# Fitting a minibinder to a DUF402 protein

The starting design is a 91-residue minibinder that lays its first strand alongside a strand of a DUF402 domain-containing protein from Anaerotignum. All structures and binding outcomes here come from computation, and none has been measured.

Target (possibly one domain of the protein): MGCAASEGKIQPWHFLLFLNKKKELVYYYCDIIETAYLKAENAYIFTDLLADVIIHPDGAVEVVDLGELSDALEDGSITEREIKLALRNLDSLLQVIYSGGLPEMIHFMEEKV

Starting binder: RRRIFRPDDGDAVDLEELRRAARRDDDFMVMALILTPDGGPRLMQLENRLSPDGNRFTVRLTDDDGNVLYEAEFPDAEDAVDEFIDLIFRV

Backbone model:
């Protein structure tokens, strides 16, 4: 199941679906994140860890913005802990994609269109 | 250039792909799946609808049952994108 929130699991990416005016897929966009619960606001907070994956309609997979991780570490806007987490979460996402594990999540999103 | 969004940071994340989509002169829709461990999936939608009076940009959050938890309309794409980004990073 690609949509694990109903089972209490935290998924380390947001999954975005871009559609044109005819409701046709332009691409899927996966944003690598860290999830935290902020008790004072009773809210989940997601931190964008800068790495992203684009999945095209023909199935091509594109990892983007890895240079941003390097730049962010160099200028101090990301910590070593956050870089390691970004790499771990990116690896996890890519394993799901390469093993064909996204169709369930895609089906779930498409039912809501 | 995107920046890291942190809970105690006033800076907003800038999803450049979303801003490019908002600048196009066509209808479009973006959906973000937001997963919470105990609340079930949430769908955040950003939609531009072209009407005779011009574009209308709607940001909408719905739960798994289709209930609308939040909805707002914006005449300006930039304001709608800012709100969409705020909401997908804090639920």
């Amino acid at each position: 199941m690609g949509c694990a929130a109903s089972e209490g699991k935290i998924q380390p990416w947001h999954f975005l679906l871009f559609l044109n005016k005819k409701k046709e897929l332009v691409y899927y966009y996966c944003d690598i994140i860290e999830t935290a619960y902020l008790k004072a606001e009773n809210a989940y907070i997601f931190t964008d860890l800068l790495a992203d994956v684009i999945i095209h309609p023909d199935g091509a997979v594109e990892v983007v913005d890895l240079g941003e991780l390097s730049d962010a570490l160099e200028d101090g806007s990301i910590t070593e802990r956050e870089i390691k987490l970004a790499l771990r979460n990116l690896d996890s996402l890519l394993q799901v994609i390469y093993s064909g594990g996204l169709p369930e999540m895609i089906h779930f999103m498409e039912e809501k269109v | 250039r995107r920046r890291i969004f942190r809970p105690d940071d006033g800076d907003a994340v800038d999803l450049e792909e979303l801003r490019r989509a908002a600048r196009r002169d066509d209808d479009f829709m973006v959906m973000a799946l937001i997963l919470t461990p105990d609340g079930g999936p949430r769908l955040m939608q950003l939609e531009n609808r072209l009407s005779p009076d011009g574009n209308r940009f709607t940001v909408r959050l719905t739960d798994d049952d289709g209930n609308v938890l939040y909805e707002a309309e914006f005449p300006d794409a930039e304001d709608a994108v800012d709100e969409f980004i705020d909401l997908i990073f804090r639920v």

Binder residues M29, M31 and L33 form backbone hydrogen bonds with target L19, L17 and F15. Helix 1 rests against target F18 and Y27, and the C-terminal end against target F46.

Each mutant is compared with the template, the best design so far. Residues belong to the binder unless labelled as the target's.

## The central strand and nearby loops

What does R1→K/I34→Q/L43→I/D64→T do? R1 has no steady contact, I34 touches target H14 and F46, L43 meets target M109 and K112, and D64 meets target F108 and K112.

Prediction: Binding is weaker, and no reliable pose emerges. Polar glutamine may suit I34's aromatic surroundings poorly, but any of the four substitutions could be responsible.

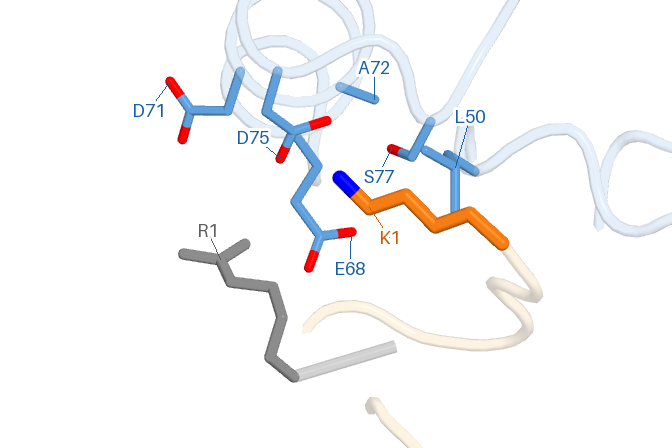
R1→K overlaid on the earlier pose near target E68, D71 and D75, with the old side chain gray, the new one orange and target residues blue. The close-ups each come from a single predicted structure, whose polar contacts are dashed; the text counts only contacts that most of the models share.

How about M29→I/L35→H? M29 lies against target L19, and L35 against target A5 and Q11.

Prediction: Binding is about the same. In a shifted pose, I29 keeps the backbone bond and adds target K23, while H35 retains target Q11. The backbone bond plausibly matters more than side-chain shape at 29.

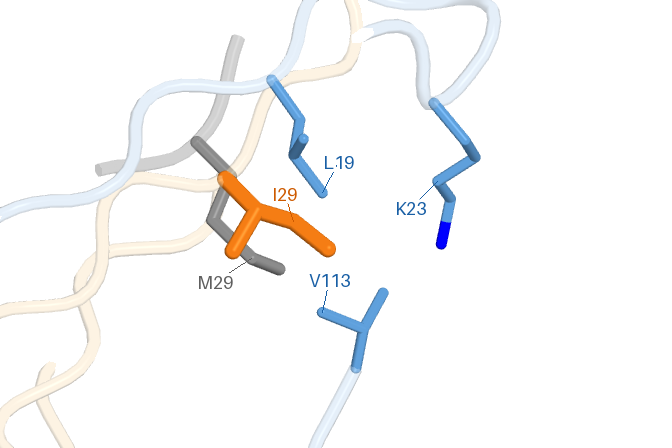
M29→I beside target L19, K23 and V113.

D38 hydrogen-bonds to target Y44. What happens with the longer acid of D38→E?

Prediction: Little changes in binding. E38 only grazes that tyrosine, but the binder shifts, and salt bridges from R1 and R6 to target E82 and E68 may compensate.

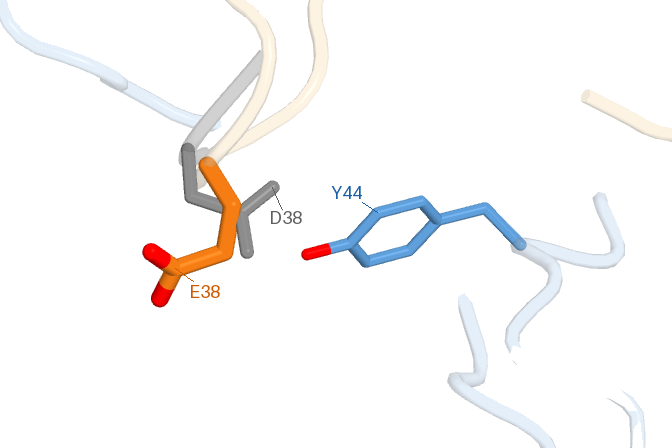
D38→E beside target Y44.

F5 has no steady contact. What does the larger ring of F5→W bring?

Prediction: Binding stays level. W5 also finds no lasting partner, which probably explains why.

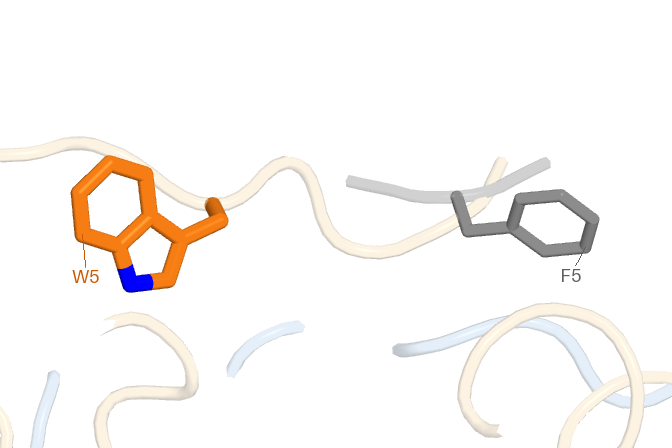
F5→W, with the old binder overlaid on the new pose and no target residue close enough to draw.

## Helix 1 and the N-terminal loop

A21, in helix 1, also lacks a steady contact. How does A21→F fare?

Prediction: Binding is stronger, and this mutant becomes the template. F21 packs against target F18 and V26, apparently covering a hydrophobic patch that alanine cannot reach. D26 also gains a salt bridge to target K21, though some contacts with target F108 and M109 disappear.

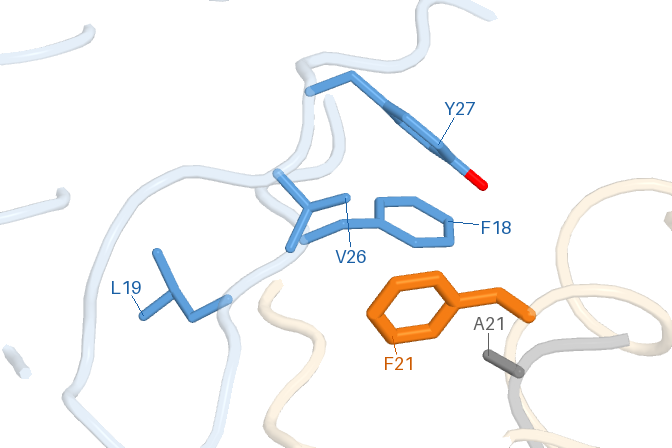
A21→F among target F18, L19, V26 and Y27.

What about R3→H/L15→F? R3 has no steady partner, while L15 brushes target L16, Y29, D31 and D48.

Prediction: This mutant binds far more weakly. H3 hardly reaches target I45, F15 holds no contact, and I34 loses target F46. The ring may fit badly at 15, but the two substitutions cannot be separated.

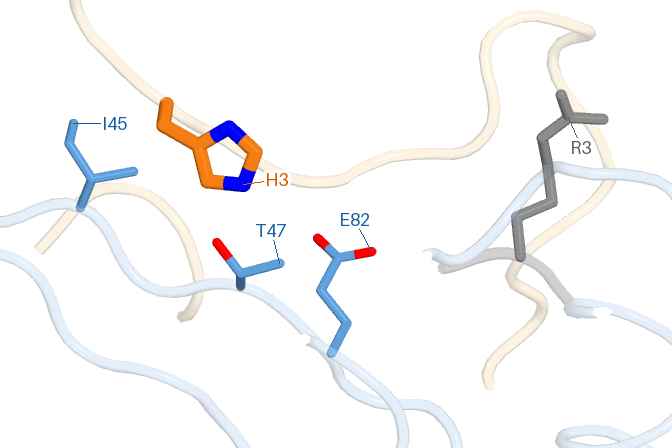
R3→H near target I45, T47 and E82, with the old binder overlaid on the new pose.

## Strand 1 and its surroundings

L35 touches target Q11. What follows from the charged substitution L35→R?

Prediction: Binding is essentially unchanged. R35 makes a hydrogen bond involving the backbone with target Q11, while L33 loses its pairing with target F15. As with histidine earlier, this position seems to tolerate polarity.

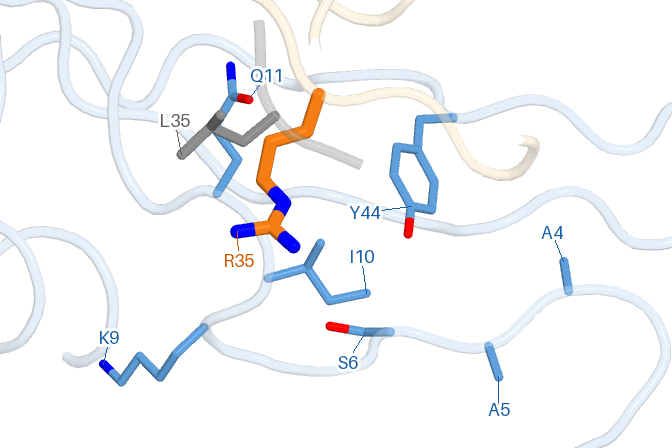
L35→R near target K9, Q11 and Y44.

M31 reaches target M109, K112 and V113. How does M31→L compare?

Prediction: The two bind similarly. L31 keeps the backbone bond and packs against target L17, L19 and V113, perhaps trading one hydrophobic fit for another.

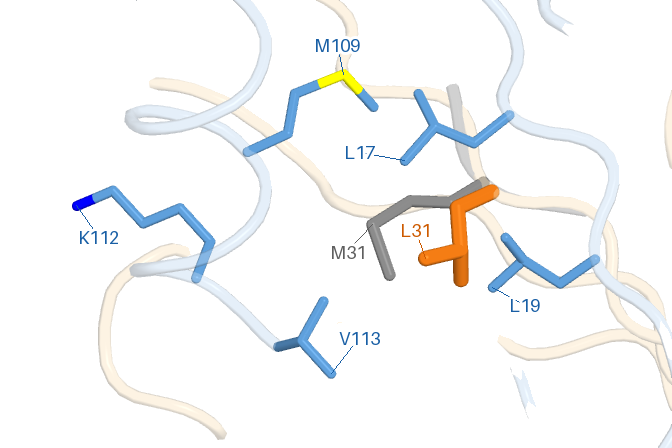
M31→L among target L17, L19, M109, K112 and V113.

What comes of V13→P/L35→R/G40→E/F89→Y? V13 skims target D48, L35 touches target Q11, G40 has no steady contact, and F89 sits against target H14, F46 and D48.

Prediction: Binding strengthens, and all four substitutions enter the template. P13 packs against target D48, and Y89 adds a hydrogen bond to target D31 while keeping target H14 and F46. R35 makes only glancing contacts, and E40 no steady ones. Proline's rigidity and tyrosine's hydroxyl are plausible contributors, but neither is tested alone.

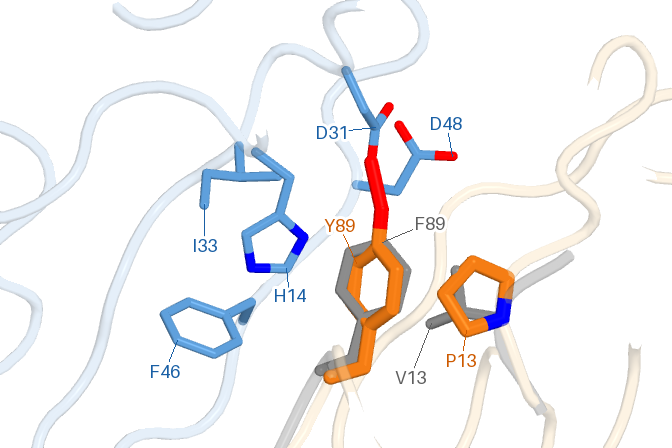
F89→Y and V13→P near target H14, D31, F46 and D48.

What if two loop acids lengthen, with D27→E/D64→E? D27 pairs its backbone with target K21 and packs against it, and D64 now forms a salt bridge with target K112.

Prediction: Stronger binding makes this the next template. E27 keeps the backbone bond, and E64 trades its salt bridge for packing against target F108. The pose shifts, restoring contacts of M29 with target L19 and M31 with target M109. That reseating may matter more than either acid's own contacts.

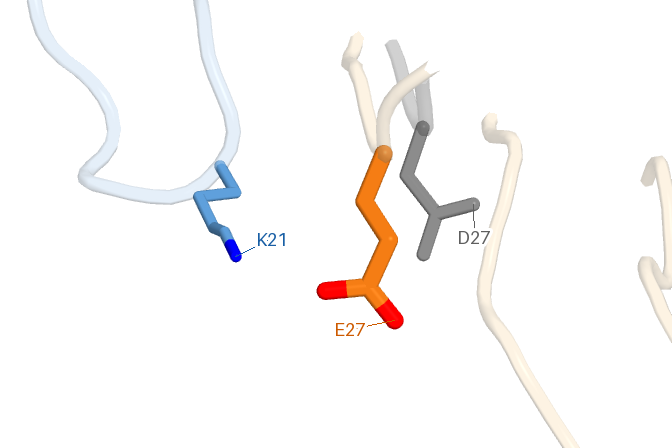
D27→E beside target K21.

And V30→I/M31→L? V30 rests on target L16 and F18, while M31 now spans target L19, M109, K112 and V113.

Prediction: Binding weakens. The pose moves, and I30 keeps its partners, but L31 packs only against target L17. Since M31→L alone is neutral on an earlier template, the cost may come from I30, the combination or the altered pose.

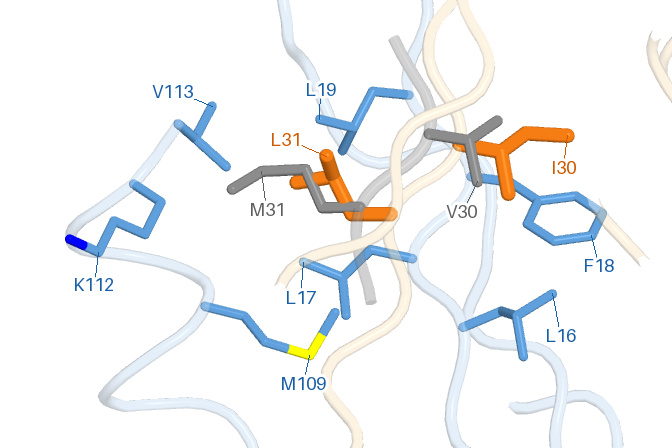
M31→L and V30→I near target L16, L17, F18 and M109.

## The aromatic patch and the N-terminal contacts

F21 covers target F18, V26 and Y27. What does F21→L do there?

Prediction: Binding is much weaker. Of those three, L21 reaches only target F18; the pose shifts, and D26 loses its salt bridge. Hydrophobicity alone seems insufficient, as the patch appears to need a broad ring.

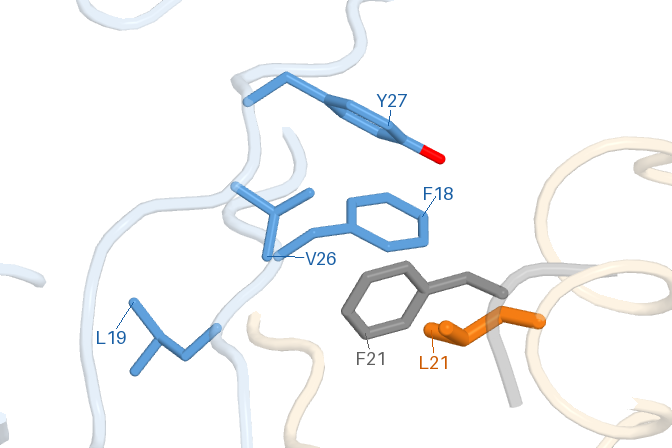
F21→L beside target F18, V26 and Y27.

In this template, F5 packs against target F46 and pairs backbones with it. What does F5→Y change?

Prediction: Binding holds steady. Y5 preserves both interactions, and its hydroxyl appears to add little.

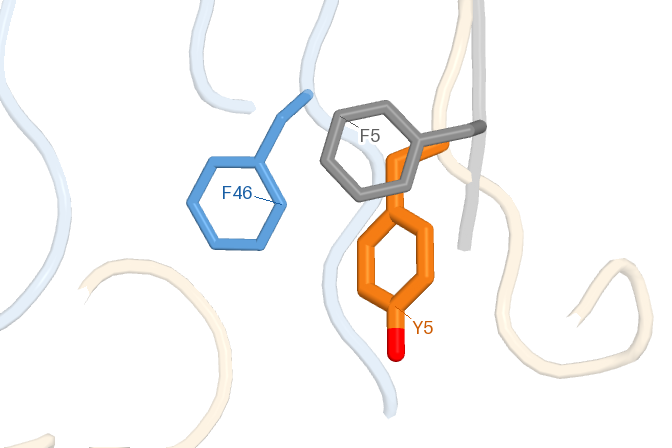
F5→Y beside target F46.

How does I4→L/R6→H/P7→M/R90→D fare? I4 touches target T47 and R6 target I45, while P7 and R90 graze target Y44 and K9, respectively.

Prediction: The result is weaker binding. In a shifted pose, L4 adds target I78 and E82, M7 reaches target L50 and S77, and D90 meets target I45, but H6 loses contact. M29 and M31 also lose packing, so peripheral gains may come at the central strand's expense.

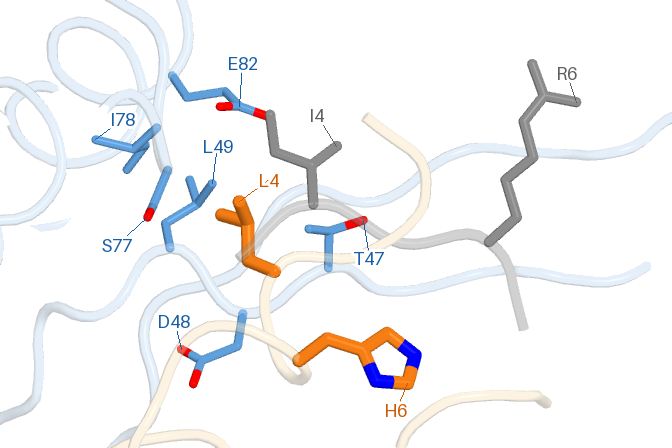
I4→L and R6→H near target T47, I78 and E82, with the old binder overlaid on the new pose.

What about I4→Q/L18→F/F21→N/D26→S? I4 touches target T47, L18 and F21 share target F18, and D26 forms a salt bridge with target K21.

Prediction: Binding drops sharply. The binder shifts, its Q4, F18 and N21 hold no steady contacts, and S26 scarcely meets target K21. Losing the ring at 21 is a likely cause, given the leucine result, though the others may contribute.

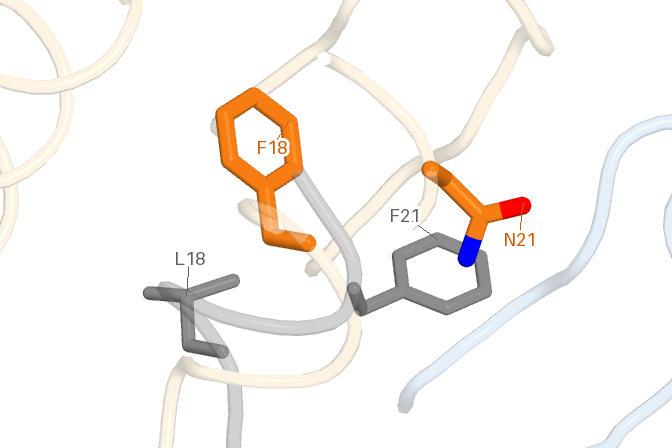
F21→N and L18→F, with the old binder overlaid on the new pose and no target residue close enough to draw.

What happens with F5→A/E27→V/R35→T/T36→D? F5, E27 and T36 pair backbones with target F46, K21 and K9, respectively, while R35 brushes target G8 and K9.

Prediction: Binding is far weaker. The pose shifts, V27 moves onto target F18 and V26, and F21 loses the latter. The other three new residues make only faint contacts. Losing all three backbone pairings probably hurts, but no single substitution can be blamed.

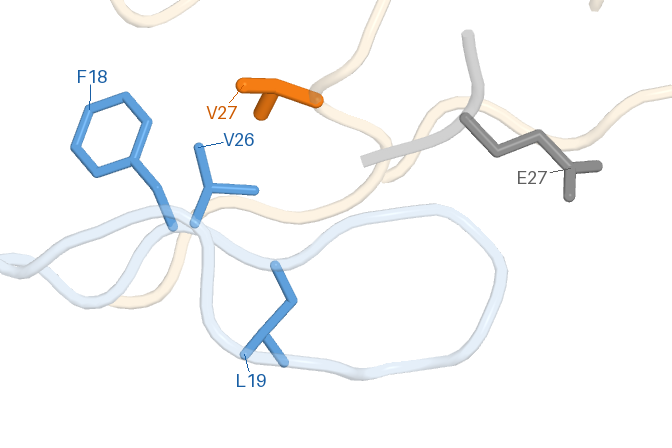
E27→V near target F18, L19 and V26, with the old binder overlaid on the new pose.

## What this target wants

The best design carries V13→P/A21→F/D27→E/L35→R/G40→E/D64→E/F89→Y. Its modelled interface is confident, and its predicted binding is far stronger than the start's.

Final binder: RRRIFRPDDGDAPDLEELRRFARRDDEFMVMALIRTPDGEPRLMQLENRLSPDGNRFTVRLTDEDGNVLYEAEFPDAEDAVDEFIDLIYRV

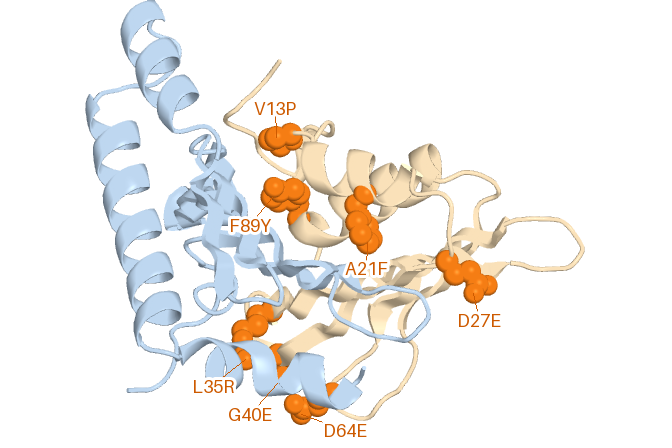
The final complex, with the target pale blue, the binder pale orange and side chains that differ from the start shown as orange spheres.

Most clearly, the predictions favor an aromatic ring at binder position 21, spanning target F18, V26 and Y27, with L18 alongside and D26 paired with target K21. They also favor a hydrophobic strand at 29–33, with backbone bonds to target L17 and L19 and packing that extends to target F108 and M109.

In the final model, R3 forms a salt bridge with target E82, and rings at 5 and 89 contact target F46. Phenylalanine and tyrosine serve equally at 5, and position 35 tolerates histidine or arginine. Proline at 13, tyrosine at 89 and glutamates at 27, 40 and 64 are supported only in combination.

The predictions argue against smaller side chains at 21, and suggest caution with substitutions that loosen the central strand's packing or break the backbone pairings at 5, 27 and 36.